A binder for the phenylacetic acid degradation protein of Pseudomonadota faced a site built from helices, strands and loops, where nonpolar side chains lay among charged groups and backbone carbonyls. The chemical problem was to cover the greasy surface without depriving polar atoms of partners. All structures and effects described here came from computation, not experiment.

The target sequence was: MTQPTIDEVKAFLSKAFPEIVSMFGLQIEELSAQHSRVRLPAKSAVLRAGGTVAGPTLMTLADTATYVTILGAIGCNPAAFTTSLHINFLRKAPPGDLYAHTRLLKVGRSLAVGEVRITPASDDAVVVATATVTYSLPN

The starting minibinder, of 76 residues, was: SEEEAIAKAMSSMYSTFAAAIRSALEDAEALGEVKEEHREELRKAADNLKSIIKRIPELAGEARELRDEVLKVLSQ

Each variant was made from the current lead, initially this design, and compared with it. Mutated residues belonged to the binder, and their contact partners to the target.

The first variant combined T16M, L31F, E41R and R55M. Thr16 had touched Met59, Leu31 had grazed Ala49, and Glu41 had rested on Ala45 and Val46. Arg55 had met Pro18, hydrogen-bonded to the Ala16 backbone and paired with Glu19. For predicted binding, the set was strongly detrimental. No reliable complex emerged, although methionine's inability to replace arginine's polar bonds suggested one cause.

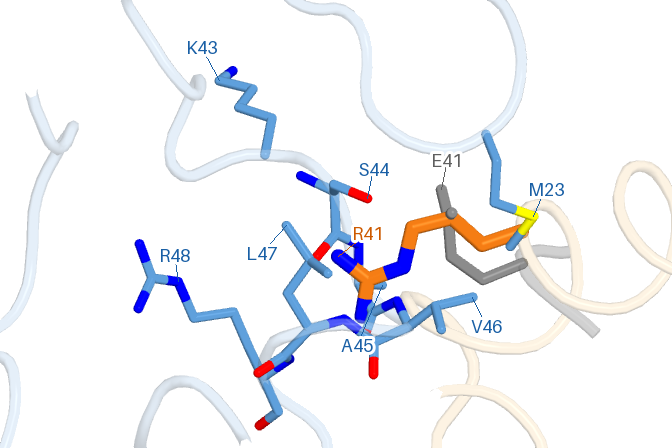
E41R, laid onto the earlier design's pose near target Ala45 and Val46, with the old side chain gray, the new one orange and target residues blue. These views use one predicted model apiece and draw its polar contacts as dashes; the discussion ignores those that don't recur across predictions.

Next came A5Y, S12R, S51R and I52L. Ala5 had touched Pro78 and Ala79, Ser12 had hydrogen-bonded to the Thr82 backbone, and Ser51 and Ile52 had met Glu19, the serine through a hydrogen bond. Predicted affinity was lowered. Arg12 kept the backbone bond and reached Phe81, while Arg51 added Pro18 but lost the bond to Glu19, which may have mattered.

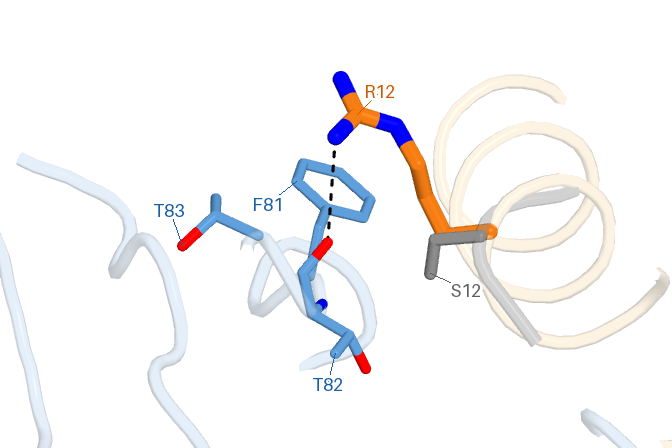
S12R beside target Phe81, Thr82 and Thr83.

A9V, S12F, A20D and K44R changed Ala9, against the target's Phe17; Ser12, at Thr82; Ala20, against Phe24 and Pro56; and Lys44, which skimmed Ser22 and Met23. This variant was expected to bind much less strongly. Its placement was uncertain, but burying aspartate against nonpolar rings would plausibly have been costly.

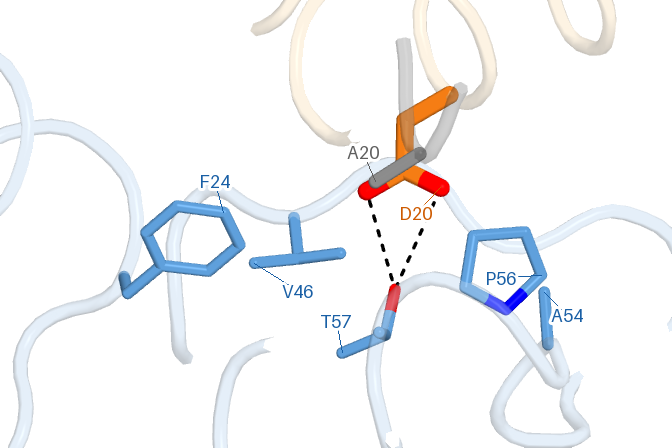
A20D near target Phe24, Pro56 and Thr57.

F17R, A19Y, D27Y and H38F followed. The binder's Phe17 had lain against Glu19, Ile20, Met23 and Phe24, its Ala19 against Pro56, and Asp27 and His38 against Ala49. In simulations, the variant was predicted to bind far less favorably. Arg17 paired with Asp63 and hydrogen-bonded to Thr64 but left Phe24, while Phe38 shifted to Val46 and Leu47. The new polar bonds perhaps failed to repay lost aromatic packing.

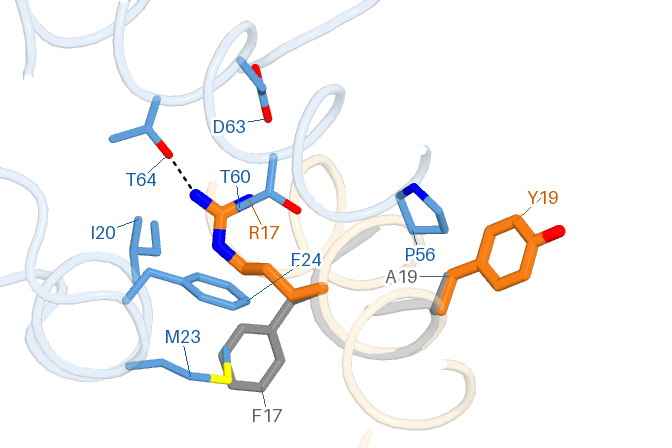
F17R and A19Y with target Ile20, Phe24, Pro56, Asp63 and Thr64.

I6V, K8A, A19K and E41I altered Ile6, on Ala16 and Pro78; Lys8, on Phe81; Ala19, on Pro56; and Glu41, on Ala45 and Val46. The computed effect on binding was detrimental. Val6 lost Ala16, Ala8 scarcely reached Phe81, Ile41 retained only Val46, and Lys19 found no new partner. Thinner packing was a likely cause.

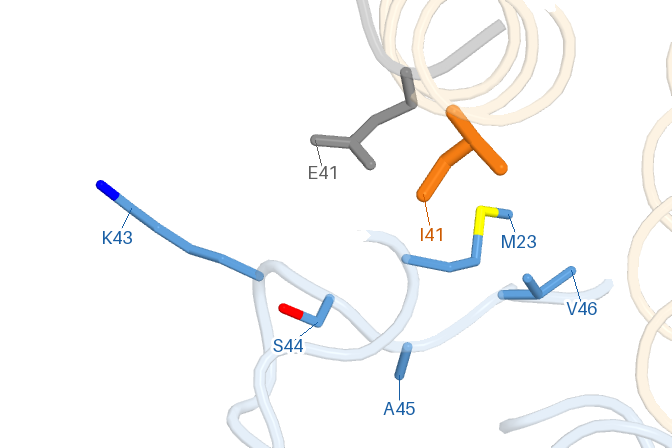
E41I near target Ala45 and Val46.

S12E, T16Y, D27E and E41M replaced residues that had met Thr82, Met59, Ala49 and the Ala45–Val46 loop, respectively. Predicted affinity was neither appreciably raised nor lowered. Tyr16 spread across Met59, Thr60, Asp63 and Leu85, Glu27 hydrogen-bonded to the Ala49 backbone, and Met41 reached Met23, but Glu12 gave up the Thr82 bond. Gains and losses may have cancelled, and the lead stood.

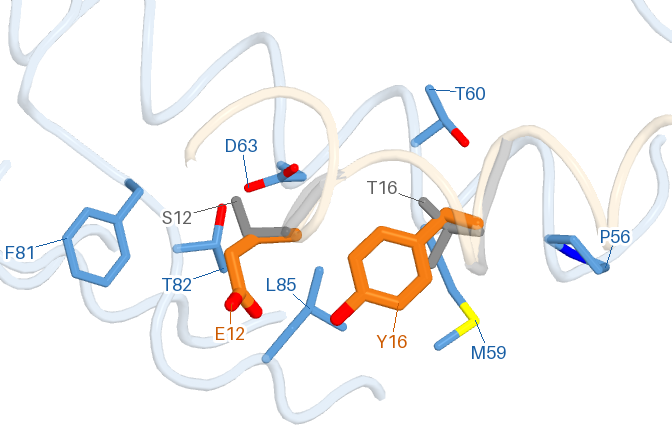
T16Y and S12E with target Met59, Thr60, Asp63, Phe81, Thr82 and Leu85.

Another variant carried E2K, M13I, D27E and K44T. Met13 had touched Ile20 and Tyr67, and Asp27 had touched Ala49; Glu2 had only brushed Pro78, as Lys44 had Ser22 and Met23. The variant was predicted to bind far less strongly. No dependable arrangement was found, though branched isoleucine may have been a poor fit where a long, flexible chain had lain.

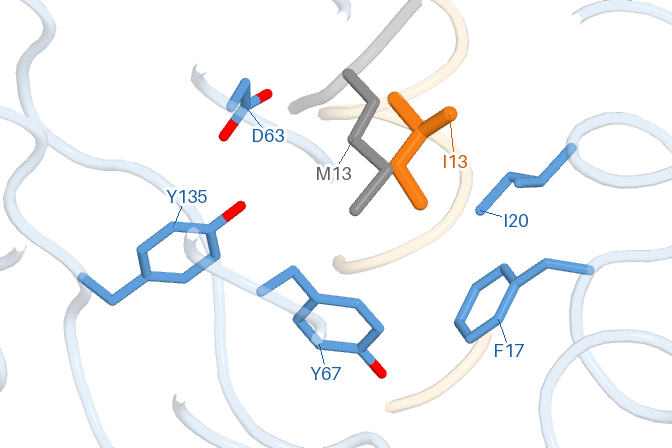
M13I near target Ile20, Asp63 and Tyr67.

A9E, L31D, E41A and S51D changed the residues facing the target's Phe17, Ala49, Ala45–Val46 loop and Glu19, respectively. The modelled complex was much less favorable, and the binder could not be positioned with confidence. A carboxylate against an aromatic ring, and another beside Glu19, were plausible liabilities.

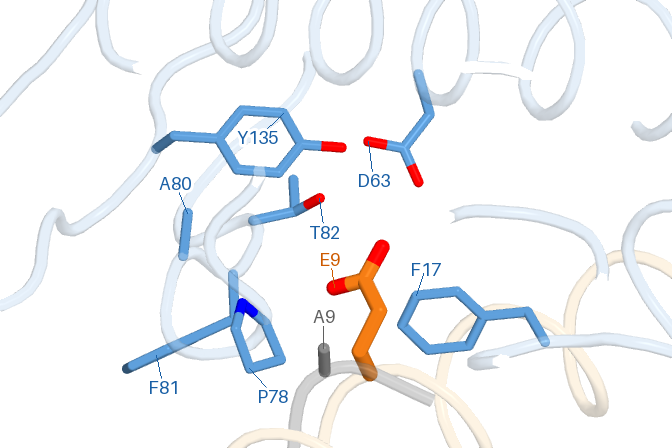
A9E near target Phe17, Asp63 and Pro78.

A5L, A9D, A19M and A20H enlarged alanines of the first helix: Ala5 on Pro78 and Ala79, Ala9 on the target's Phe17, Ala19 on Pro56, and Ala20 on Phe24 and Pro56. The combination was strongly detrimental to modelled binding. Asp9 hydrogen-bonded to Tyr67 and the Ala80 backbone, and His20 to Thr57, but the binder's Met10 lost Ile20. The added bulk may have disturbed the seating of the helix.

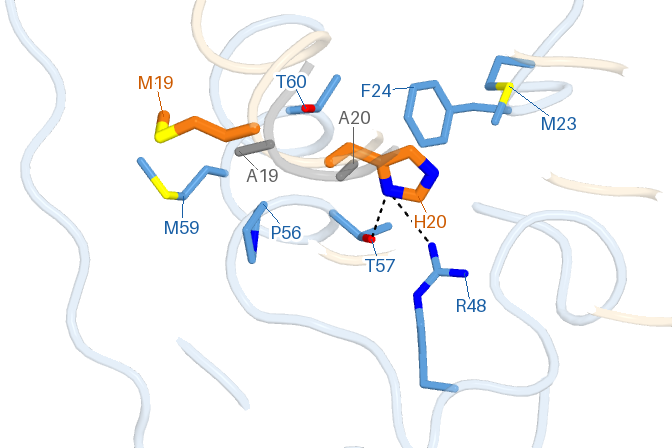
A20H and A19M with target Phe24, Pro56, Thr57 and Met59.

With E2D, E41R, S51M and R55K, the changes fell on Glu2, near Pro78; Glu41, on Ala45 and Val46; and Ser51 and Arg55, both bonded to Glu19. Predicted affinity dropped sharply. Lys55 kept arginine's polar bonds but lost Pro18, Met51 made no hydrogen bond, and Arg41 moved to Leu47. A poorer fit around Glu19 possibly contributed.

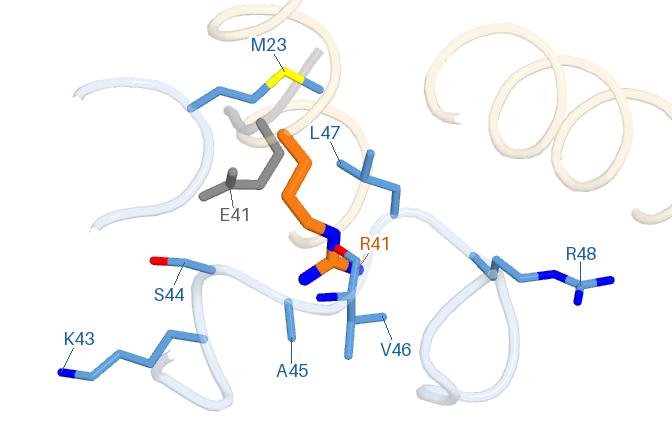
E41R near target Ala45, Val46 and Leu47.

M10L, F17W, L31F and R55K came next. Met10 had touched the target's Phe17 and Ile20, the binder's Phe17 had covered Glu19, Ile20, Met23 and Phe24, Leu31 had grazed Ala49, and Arg55 had engaged Ala16, Pro18 and Glu19. Binding was expected to be weaker. Leu10 lost Ile20, Trp17 exchanged Phe24 for Thr60, and Lys55 kept only its salt bridge. Both nonpolar replacements apparently fitted this patch less well.

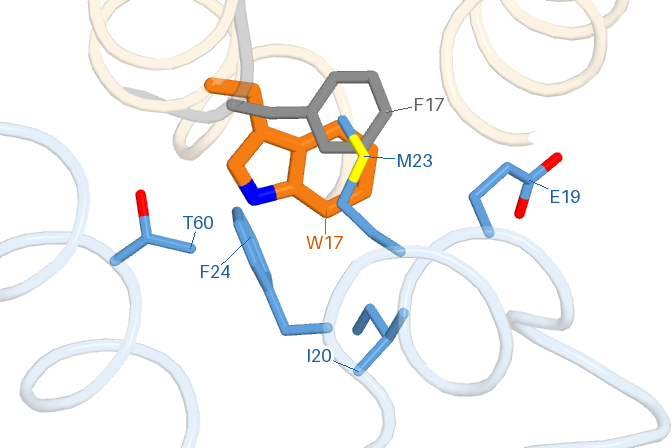
F17W among target Ile20, Met23, Phe24 and Thr60.

A5R, I6V, A19L and E41L affected Ala5 and Ile6, which shared Pro78, along with Ala19 on Pro56 and Glu41 on Ala45 and Val46. This variant was computed to bind less favorably than the current lead. Arg5 lost Pro78, Val6 again lost Ala16, and Leu41 traded Ala45 for Met23. The start of the first helix had perhaps loosened its hold.

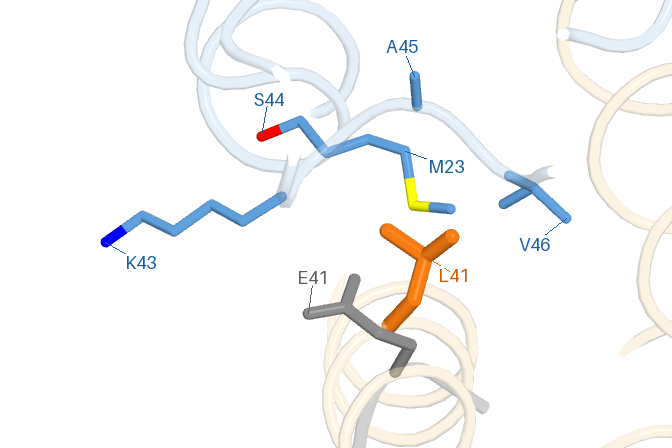
E41L near target Met23, Ala45 and Val46.

M13K, T16Y, D27E and A45M replaced Met13, on Ile20 and Tyr67; Thr16, on Met59; Asp27, on Ala49; and the binder's Ala45, on Met23. For predicted binding, the set was beneficial, and all its mutations entered the new lead. Lys13 kept methionine's contacts while pairing with Asp63 and hydrogen-bonding to Tyr135. Tyr16 again covered Met59, Thr60, Asp63 and Leu85, and Met45 added Val46. Lysine plausibly suited this mixed pocket through its greasy stem and charged tip. Because T16Y and D27E had also appeared in the neutral variant, Lys13 and Met45 may have supplied the gain, although no mutation was isolated.

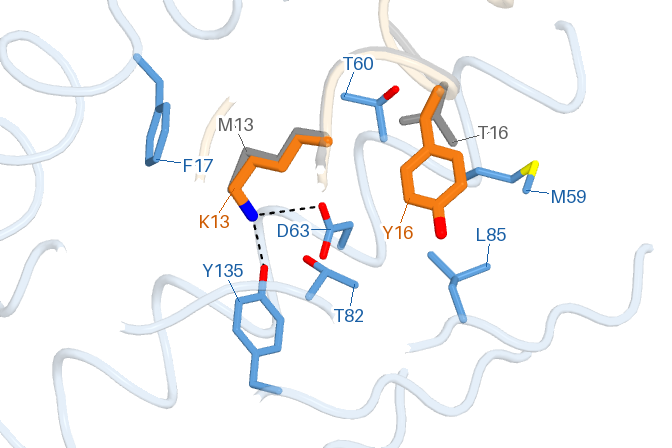
M13K and T16Y with target Met59, Asp63, Leu85 and Tyr135.

On this background, S12K, I21E, E37R and S51L changed Ser12, at Phe81 and Thr82; Ile21, on Met23; Glu37, with no steady partner; and Ser51, bonded to Glu19. Computed affinity was greatly lowered, and no trustworthy complex formed. Placing a charge against Met23 and removing the hydroxyl beside Glu19 were possible causes.

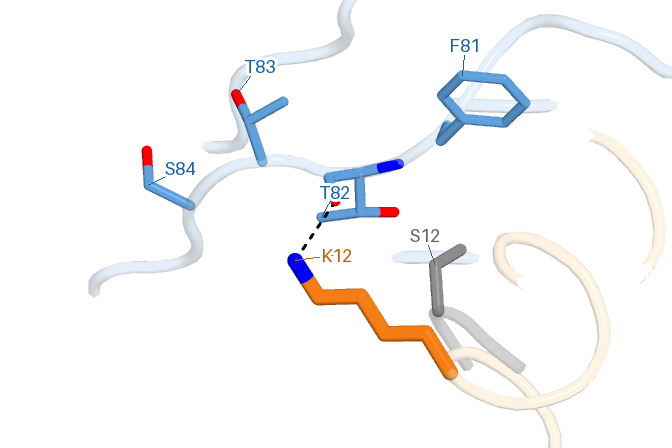
S12K beside target Phe81 and Thr82.

A9L, Y16F, F17M and A24H altered Ala9, on the target's Phe17; Tyr16, over Met59 and its neighbors; the binder's Phe17, on the Ile20–Phe24 patch; and Ala24, just reaching Val46. The variant was predicted to bind less strongly. Phe16 preserved tyrosine's contacts and Leu9 added Tyr67, but Met17 retained only Met23, and the binder's Ser12 lost Phe81 and Thr82. Those losses probably outweighed the gains.

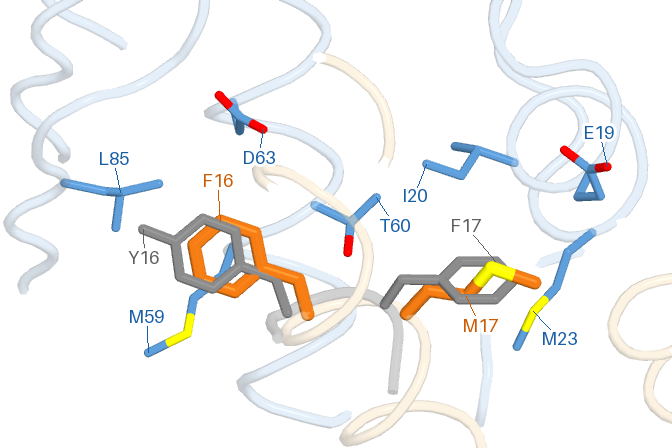
Y16F and F17M with target Met23, Met59, Asp63 and Leu85.

E2N, A9Y, F17Y and R55F replaced Glu2, now paired with Lys15; Ala9, on the target's Phe17; the binder's Phe17, amid Ile20, Met23 and Phe24; and Arg55, paired with Glu19. Simulations predicted far less favorable binding, with no credible docking arrangement. Lost salt bridges and crowding at position 9 could each have contributed.

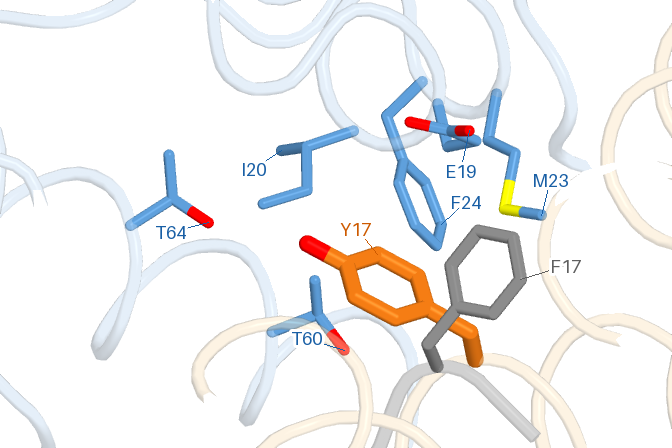
F17Y near target Ile20, Met23 and Phe24.

M10F, A19G, A24Y and N48H changed Met10, on the target's Phe17 and Ile20; Ala19, on Pro56; Ala24, near Val46; and Asn48, which touched Glu19 and hydrogen-bonded to Ser22. The predicted effect was beneficial, and this variant became the current lead. Phe10 kept methionine's partners and added Glu19, Tyr24 reached Leu47, and His48 exchanged the Ser22 bond for contact with Met23. Gly19 hardly met Pro56. Broader ring packing was a likely reason, though the credit was shared.

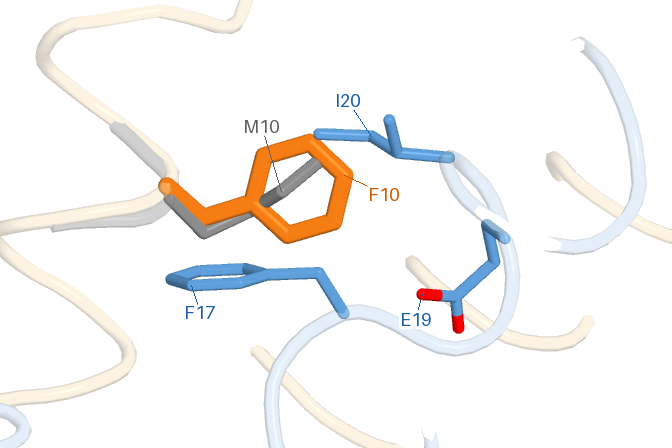
M10F against target Phe17, Glu19 and Ile20.

S12D, F17Y, A20V and H48A then altered Ser12, at Phe81 and Thr82; the binder's Phe17, on the Ile20–Phe24 patch; Ala20, on Phe24 and Pro56; and His48, on Glu19 and Met23. Modelled affinity fell steeply. Asp12 nearly disengaged, Tyr17 lost Ile20, and Ala48 lost Met23. Val20 reached Met23, Val46 and Thr57, but these extra contacts may have signified crowding.

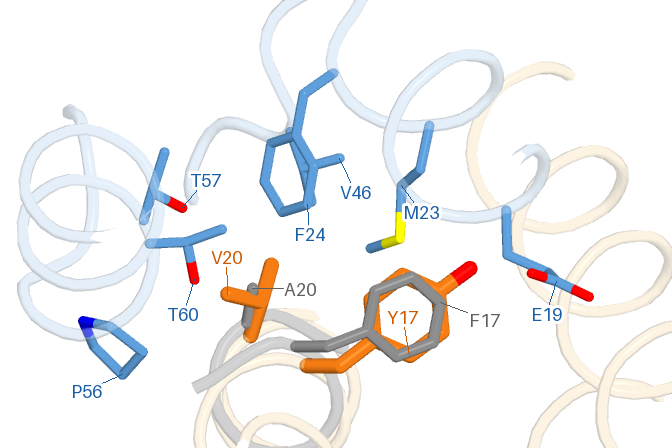
F17Y and A20V with target Met23, Phe24, Val46, Pro56 and Thr57.

E2L, I6A, F17L and S51F replaced Glu2, paired with Lys15; Ile6, on Ala16; the binder's Phe17, on the same patch; and Ser51, bonded to Glu19. The variant was expected to bind much less strongly. The Lys15 salt bridge and Ser51 hydrogen bond vanished, Ala6 made only glancing contact, Leu17 lost Glu19 and Ile20, and the binder's Ser12 left Thr82. Losses spread along the interface probably added up.

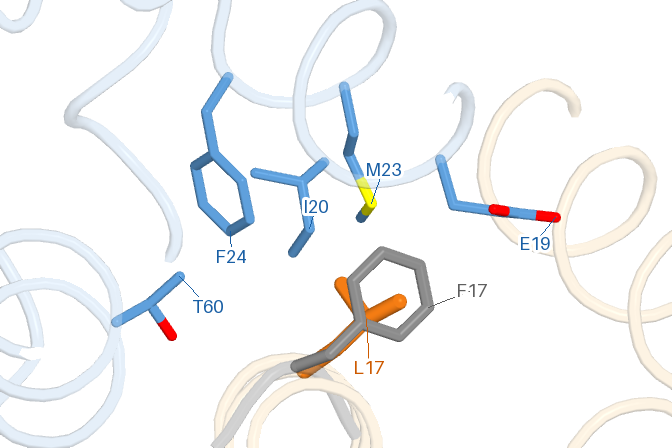
F17L near target Ile20, Met23 and Phe24.

The best design thus carried M13K, T16Y, D27E and A45M together with M10F, A19G, A24Y and N48H. It was predicted to bind better than the starting design, through a confidently modelled interface.

Its sequence was: SEEEAIAKAFSSKYSYFAGAIRSYLEEAEALGEVKEEHREELRKMADHLKSIIKRIPELAGEARELRDEVLKVLSQ

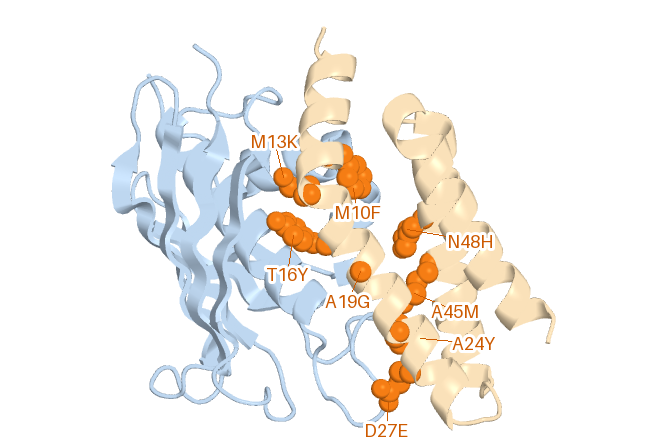
The final complex, with the target pale blue, the binder pale orange and side chains differing from the start as orange spheres.

The predictions favored a binder with phenylalanines at positions 10 and 17 covering the target's Phe17, Ile20, Met23 and Phe24, supported at Met23 by its own Ile21, Met45 and His48. They favored an aromatic ring at 16 over Met59 and Leu85, tyrosine at 24 against Leu47, and lysine at 13 reaching Asp63 and Tyr135. Polar partners completed the fit: the binder's Ser12 for the Thr82 backbone, Ser51 and Arg55 for Glu19, Glu2 for Lys15, and Glu27 for Arg48.

They disfavored variants that enlarged the binder's small residues at 5, 9, 19 or 20, shortened Ile6, or replaced its Phe17, Ser51 or Arg55, even where new contacts appeared. Since mutations always came in groups, these preferences remained inferences about individual positions.